# Tuning a minibinder against ribosomal protein uL24

The target is large ribosomal subunit protein uL24.

Target sequence: MKSHVKKGDEVEVISGGSKGKRGKVLSVNAKKQQVVVEGARTMKKAIRRSEQNPDGGIVDQDGPIHLSNVKKLG

Starting binder sequence: GPAEALYDSLSDFPGVRVFILGPEAIFTLDGDEATVYVYVGDEWVFEELDLTEFESMDEVYEEIVEFLEKYSDFSYEEILEIAESIIDTLEQ

This is the structural model for those sequences.
């Protein structure tokens, strides 16, 4: 899978609900065609308590957006 | 509203089915991964559920109700309606 951006690139979101936001690429998943951009899609993820996660809780998480929704800046 | 904006973002992902449950609630299904989103306090809160980890739809229902009780501003009646709608969708 081809990706036009990589970790560390500055990008602008050009479509979707995060359109107009700018930030650094934190990760790229070319197989899923997803990219995580710092500050572009911040949400709160609820972590359930389980045997693997006994503390549980809620965390801030930048969520993935589709690679087609970003363009590389400069 | 907030659900429409999130829907637009989520519907860009190939293979992800997105269901608007109300102005402040969305459910998505990507294979065996179900995600429930609620908008509360000017932000989205979500929980990811790996459906293969559950033994029955009753267990999935109970998990969704617990999530909504803990993190949403919905009334109890609304919570049950949302959870039932999600289960109905999964059973289709």
């Amino acid at each position: 899978m081809k990706s036009h951006v990589k970790k560390g690139d500055e990008v602008e979101v050009i479509s979707g609900g995060s359109k107009g936001k700018r930030g650094k690429v934190l990760s790229v998943n070319a197989k899923k065609q997803q990219v995580v951009v710092e500050g572009a899609r911040t949400m709160k993820k609820a972590i359930r308590r389980s045997e693997q996660n006994p503390d549980g809780g809620i965390v801030d998480q930048d969520g993935p957006i589709h690679l087609s929704n970003v363009k590389k800046l400069g | 509203g907030p659900a429409e904006a999130l829907y637009d973002s989520l519907s860009d992902f190939p293979g992800v089915r997105v269901f608007i449950l109300g102005p402040e609630a969305i459910f998505t299904l990507d294979g065996d991964e179900a995600t429930v989103y609620v908008y509360v306090g000017d932000e989205w809160v979500f929980e990811e559920l790996d459906l293969t980890e559950f033994e029955s739809m009753d267990e999935v229902y109970e998990e969704i109700v617990e999530f909504l009780e803990k993190y949403s501003d919905f009334s109890y009646e609304e919570i049950l309606e949302i959870a039932e709608s999600i289960i109905d969708t999964l059973e289709q």

Every structure here is computed and every outcome comes from comparing modelled interfaces, so nothing is measured.

## 1. Mutant S9→L/V45→R

Is it true that S9→L in the binder's first helix, together with V45→R in its fourth strand, would leave binding unaffected?

Result: No, binding is predicted to drop. The mutant adds a greasy side chain to the helix and a positive charge to the strand. Neither it nor the starting design settles reliably on the target, so contacts cannot explain the drop. The starting design remains the current lead.

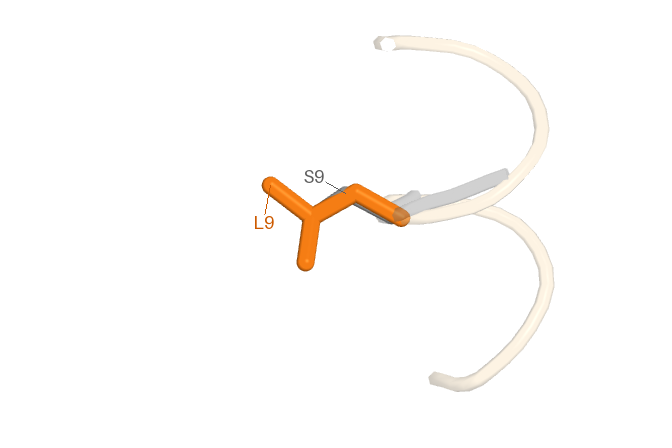
Binder substitution S9→L, with no target residue near enough to draw; in the close-ups, old side chains are gray, new ones orange and target residues blue. Dashes in these pictures mark polar contacts in a single prediction; the description keeps to bonds found in a majority of the models.

## 2. Mutant E47→K

How would binding shift if the binder took on E47→K in its fourth strand?

Result: It would likely weaken. The binder's placement is uncertain before and after, leaving no contacts to compare. The target is rich in lysine and arginine, so reversing a negative charge may be unwelcome, but that is only an inference. E47 stays.

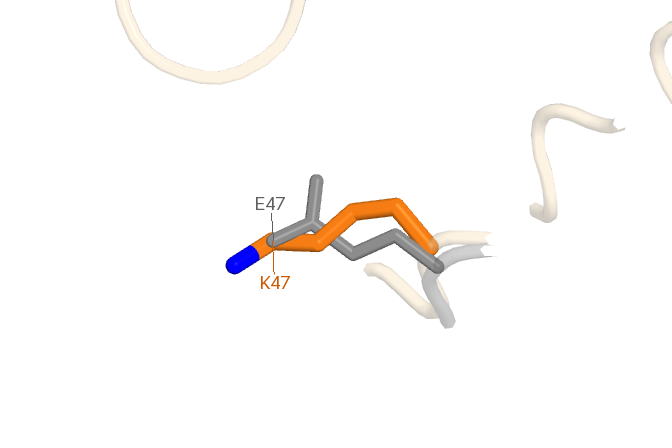
Binder substitution E47→K, with no target residue close enough to show.

## 3. Mutant L6→Y/F46→E

Which direction does binding move with L6→Y in the first helix and F46→E in the fourth strand?

Result: Downward, in the prediction. The helix gains an aromatic ring, while the strand trades one for an acid. There is still no dependable model of the complex, and the loss cannot be assigned to either substitution. Both are dropped.

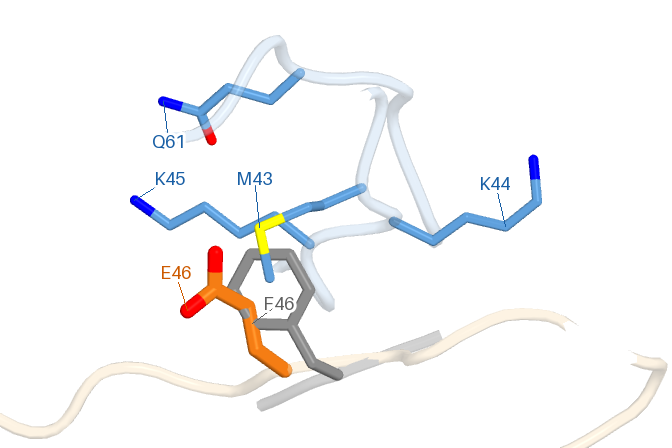
Binder substitution F46→E beside target M43, K44, K45 and Q61.

## 4. Mutant Y37→Q/E66→Q

How does a mutant with Y37→Q in the third strand and E66→Q in the second helix bind compared with the current lead?

Result: It is predicted to bind more weakly. Glutamine replaces an aromatic ring at one site and a negative charge at the other. With the binding arrangement still unresolved, the cause is unclear, and the starting design stays in the lead.

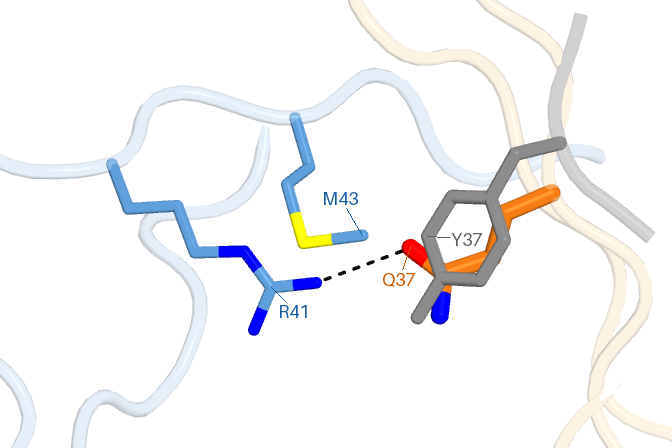
Binder substitution Y37→Q near target R41 and M43.

## 5. Mutant S9→E/D12→R

With S9→E/D12→R, both in the first helix, does the binder become less sticky toward the target?

Result: No, it is predicted to become stickier. The binder now takes up a well-defined position. Its E9 lies against target R41, forms a salt bridge with it and hydrogen-bonds to the backbone of target G17. Binder R12 rests on target H66 and hydrogen-bonds to target S68 and N69.

Both new side chains are longer than the old ones and plausibly reach partners that serine and aspartate cannot. They arrive together, so neither gets sole credit. This mutant becomes the current lead.

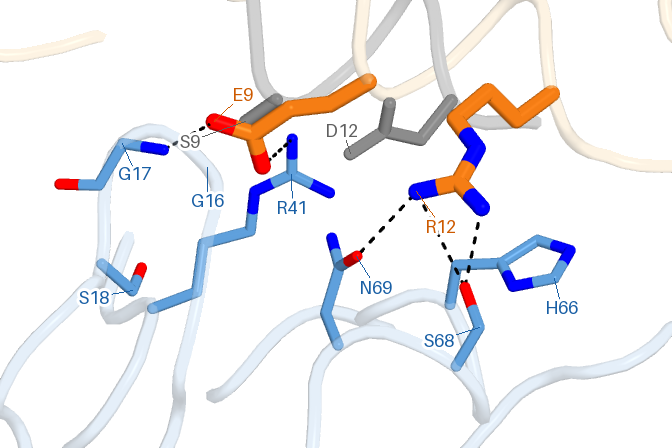
Binder substitutions S9→E/D12→R among target G17, R41, H66, S68 and N69.

## 6. Mutant E48→K

Is it true that E48→K in the fourth strand would leave binding unaffected?

Result: No, predicted binding falls sharply. In the current lead, binder E48 forms a salt bridge with target K45. With lysine there, the complex can no longer be modelled with confidence. The likely reason is that an attraction becomes a repulsion between two positive side chains. E48 is kept.

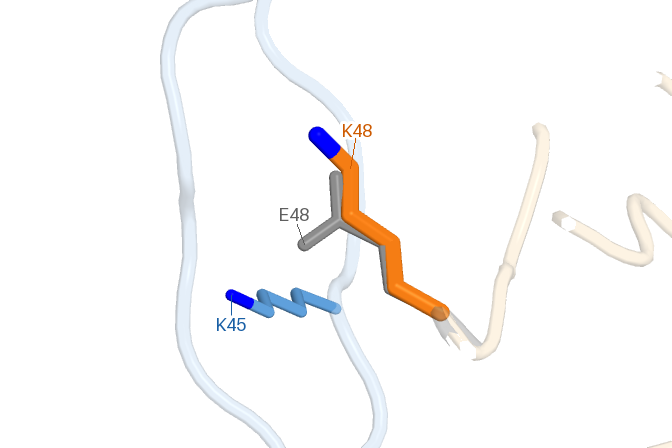
Binder substitution E48→K next to target K45.

## 7. Mutant E9→M

How would binding shift if the first helix took on E9→M?

Result: It would likely weaken. Methionine has roughly the reach of glutamate but no carboxylate, so it cannot reproduce the salt bridge to target R41 and is a poor hydrogen-bond partner for the backbone of target G17. The binder's position becomes uncertain again. This single substitution suggests that the acidic group matters and that length alone is not enough. E9 stays.

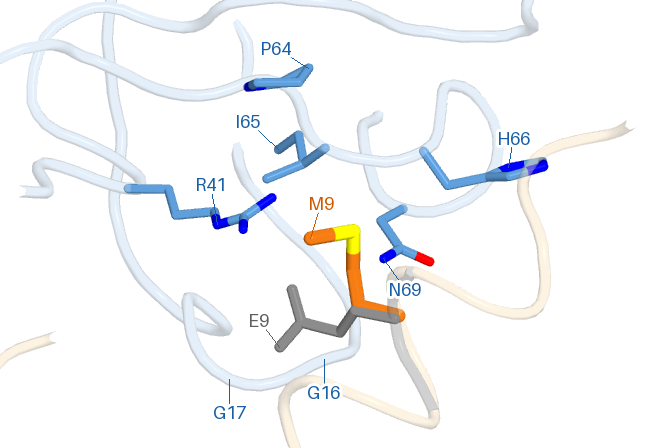
Binder substitution E9→M with target G17, R41, H66 and N69 nearby.

## 8. Mutant E9→R/Y71→E

Which direction does binding move with E9→R in the first helix and Y71→E in the second?

Result: Steeply downward, according to the model. The mutant has no reliable placement on the target. An arginine at binder position 9 would put a like charge beside target R41, and glutamate at 71 removes the ring that lies against target A46 and I58. Either could hurt, and their shares cannot be separated. Neither is carried forward.

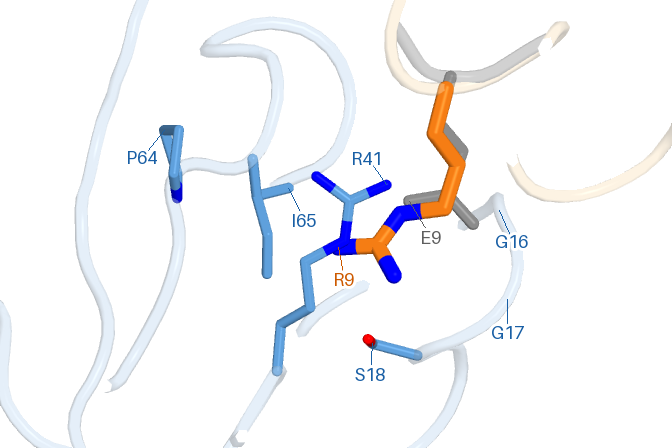
Binder substitution E9→R near target G17, R41, P64 and I65.

## 9. Mutant L10→Y

How does the mutant with L10→Y, in the first helix, bind compared with the current lead?

Result: It is predicted to bind much more tightly. Binder L10 only grazes target R41. Tyrosine sits against both R41 and target P64, and also hydrogen-bonds to the P64 backbone. A flat ring with a polar tip seems well suited here, since arginine and proline both offer good surfaces for aromatic packing.

The neighbors adjust too. Binder L6 now touches target R41, while binder E9 gains contact with target I65 and a hydrogen bond to the backbone of target H66. E9 keeps its salt bridge to R41 but no longer lies along that side chain, and binder E47 eases away from target R48. This mutant becomes the current lead.

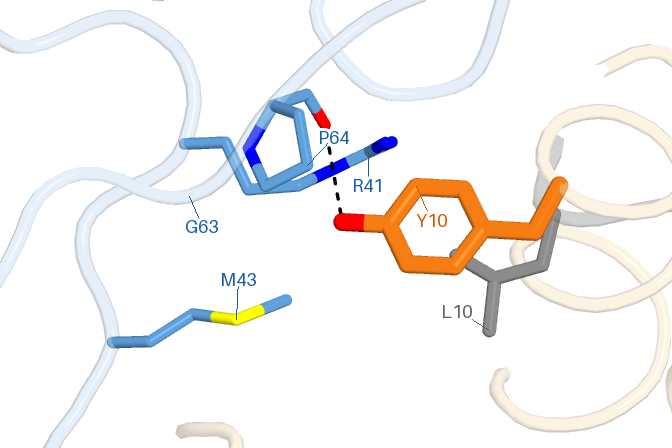
Binder substitution L10→Y beside target R41, M43, G63 and P64.

## 10. Mutant F46→Y/E47→D

With F46→Y/E47→D in the fourth strand, does the binder become less sticky?

Result: No, it is predicted to be about equally sticky. Like the phenylalanine it replaces, binder Y46 rests against target M43, K44 and K45, and its backbone hydrogen-bonds to those of target K44 and A46. Binder D47 forms a salt bridge with target R48, which E47 only brushes.

Binder E48 also gains a backbone hydrogen bond to target R48, while binder F54 loses touch with that arginine. The new polar contacts bring no net benefit, and the current lead is unchanged.

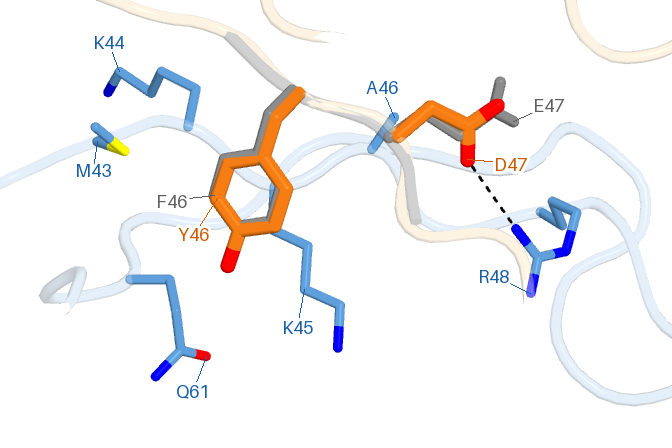
Binder substitutions F46→Y/E47→D along target M43, K44, K45, A46 and R48.

## 11. Mutant V45→W/E53→Q

Is it true that V45→W in the fourth strand, with E53→Q in a loop, would leave binding unaffected?

Result: Yes, predicted binding is essentially unaffected. Tryptophan keeps the valine's contact with target K44 and extends to target I58, and binder E43 picks up a salt bridge to K44. Meanwhile, Q53 gives up the glutamate's salt bridge to target R48 and finds no lasting partner. The gains and the loss may cancel, or each may matter little. Neither substitution is kept.

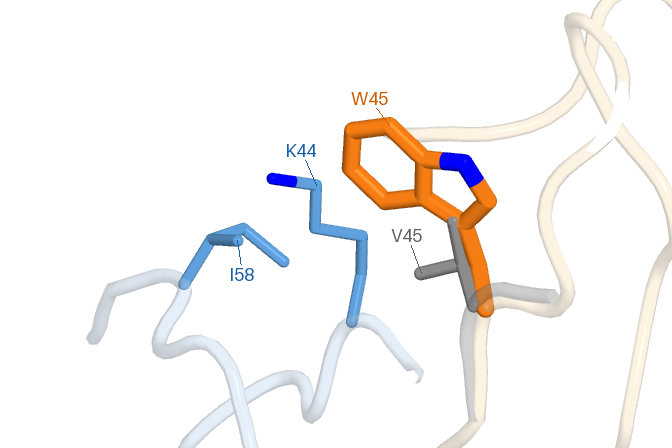
Binder substitution V45→W next to target K44 and I58.

## 12. Mutant P14→V

How would binding shift if the loop after the first helix took on P14→V?

Result: It would likely weaken a great deal. Binder P14 nestles against target K32 and Q33, whereas the valine mutant cannot be placed with any certainty. Valine is similar in size but lacks the ring that restrains the backbone, so proline may be holding this loop in a shape that fits the target. P14 stays.

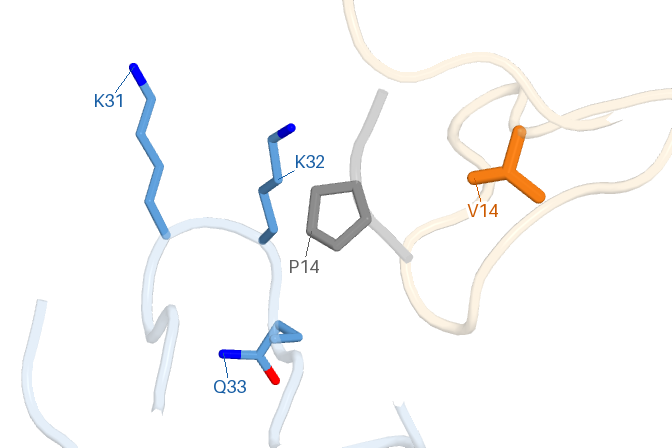
Binder substitution P14→V near target K31, K32 and Q33.

## 13. Mutant V45→L

Which direction does binding move with V45→L in the fourth strand?

Result: Nowhere; the prediction stays about flat. Leucine leans on target K44 just as valine does and finds no new partner. Together with the tryptophan mutant, this suggests that binder position 45 tolerates larger hydrophobic side chains without rewarding them. The current lead keeps V45.

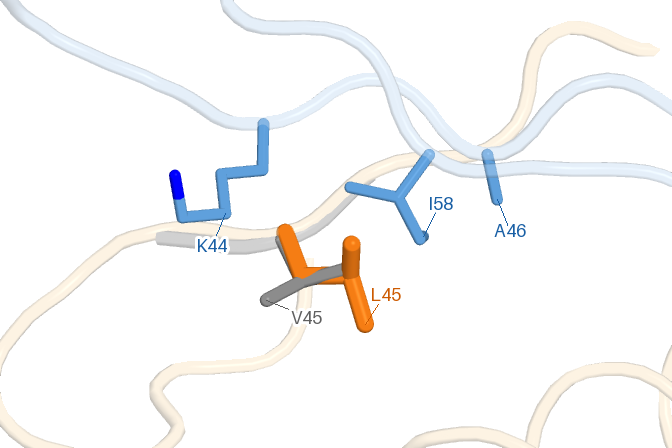
Binder substitution V45→L with target K44, A46 and I58.

## 14. Mutant F13→L/E63→L

How does a mutant with F13→L in the loop after the first helix and E63→L in the second helix bind compared with the current lead?

Result: It is predicted to bind far more weakly. Binder F13 spans target Q33, Q34, P64, I65 and H66, but the smaller leucine reaches only Q34. Binder E9 also loses its packing and backbone hydrogen bond with target H66, along with its hydrogen bond to target N69.

Binder L63 still touches target R48, as the glutamate does, though without a complementary charge. The contacts point toward the missing ring as the main cause, but neither substitution is tested alone. Both are dropped.

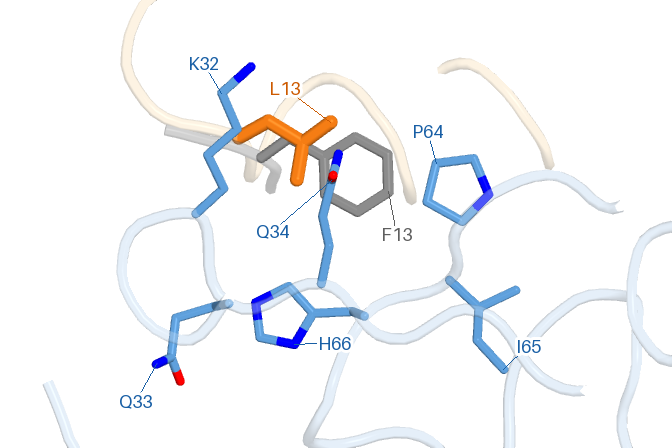
Binder substitution F13→L among target Q33, Q34, P64, I65 and H66.

## 15. Mutant E43→W/F46→I

With E43→W/F46→I in the fourth strand, does the binder become less sticky?

Result: No, the model finds it about as sticky as before. Binder W43 keeps the glutamate's contact with target K44 and adds target T42. Binder I46 stops packing against K44 but still touches target M43 and K45, and its backbone hydrogen bonds to target K44 and A46 survive. Binder E48 settles against K45 as well.

Isoleucine favors strands, which may help it preserve the backbone pairing without a ring. The current lead stands.

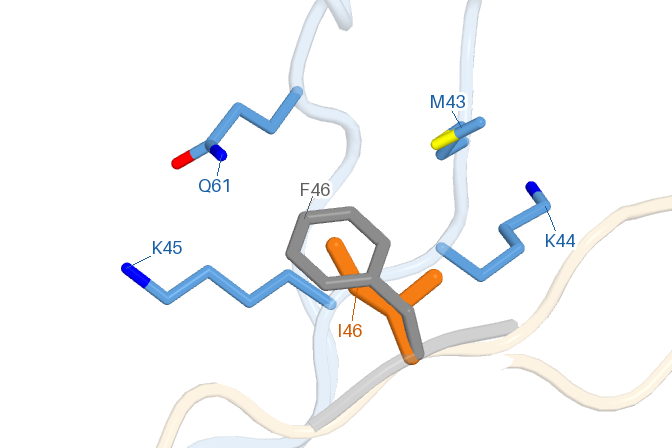
Binder substitution F46→I beside target M43, K44, K45 and Q61.

## 16. Mutant E43→T/E47→L

Is it true that E43→T/E47→L, both in the fourth strand, would leave binding unaffected?

Result: No, binding is predicted to rise. Binder T43 keeps the contact with target K44 and adds a hydrogen bond to the backbone of target T42. Binder L47 lies against target R48, where glutamate makes only glancing contact with R48 and A46.

Threonine suits a strand, and leucine can cover the hydrocarbon stretch of an arginine. A closer fit may therefore outweigh the loss of two negative charges, although the credit belongs to the pair. This mutant becomes the current lead.

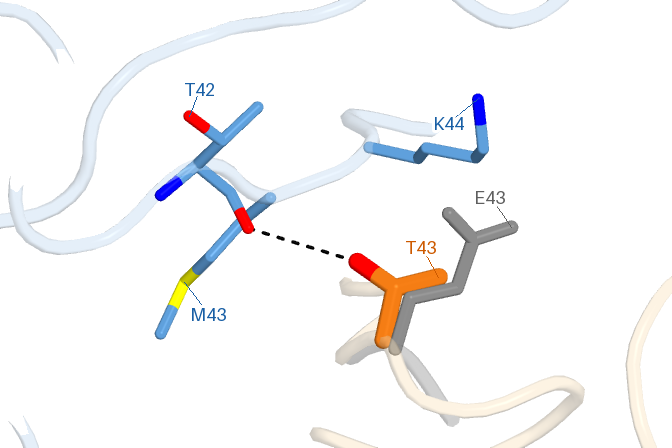
Binder substitution E43→T near target T42, M43 and K44.

## What this target wants from a binder

The best design carries S9→E/L10→Y/D12→R/E43→T/E47→L. It is predicted to bind far better than the starting design, with a confidently modelled interface.

Final binder sequence: GPAEALYDEYSRFPGVRVFILGPEAIFTLDGDEATVYVYVGDTWVFLELDLTEFESMDEVYEEIVEFLEKYSDFSYEEILEIAESIIDTLEQ

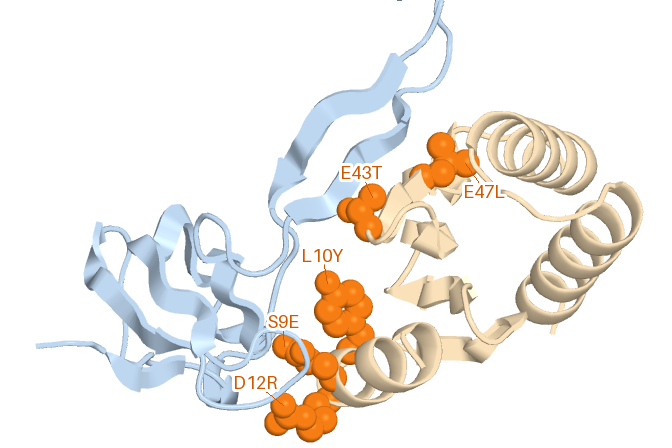
The final complex, with the target in pale blue, the binder in pale orange and side chains that differ from the start as orange spheres.

Along the binder's first helix and the following loop, the predictions favor an acid at position 9 for target R41 and a tyrosine at 10 for target R41 and P64. They also favor keeping binder R12 to reach target H66, S68 and N69, F13 to span the surface from target Q33 to H66, and P14 against target K32 and Q33.

The binder's fourth strand pairs through its backbone with target K44 and A46. Here the predictions favor an acid at 48 opposite target K45, and threonine at 43 together with leucine at 47. Position 45 accepts valine, leucine or tryptophan, and 46 accepts phenylalanine, tyrosine or isoleucine in the combinations tried. In the second helix, binder Y71 covers target A46 and I58, and binder E66 pairs with target R49, though neither is tested alone.

The predictions argue against removing the acid at binder position 9, placing lysine at 47 or 48, or exchanging P14 for valine. Shrinking F13 also looks risky. Negative charge appears most useful where it meets a specific partner, and an extra salt bridge or a bulkier side chain does not by itself guarantee better predicted binding.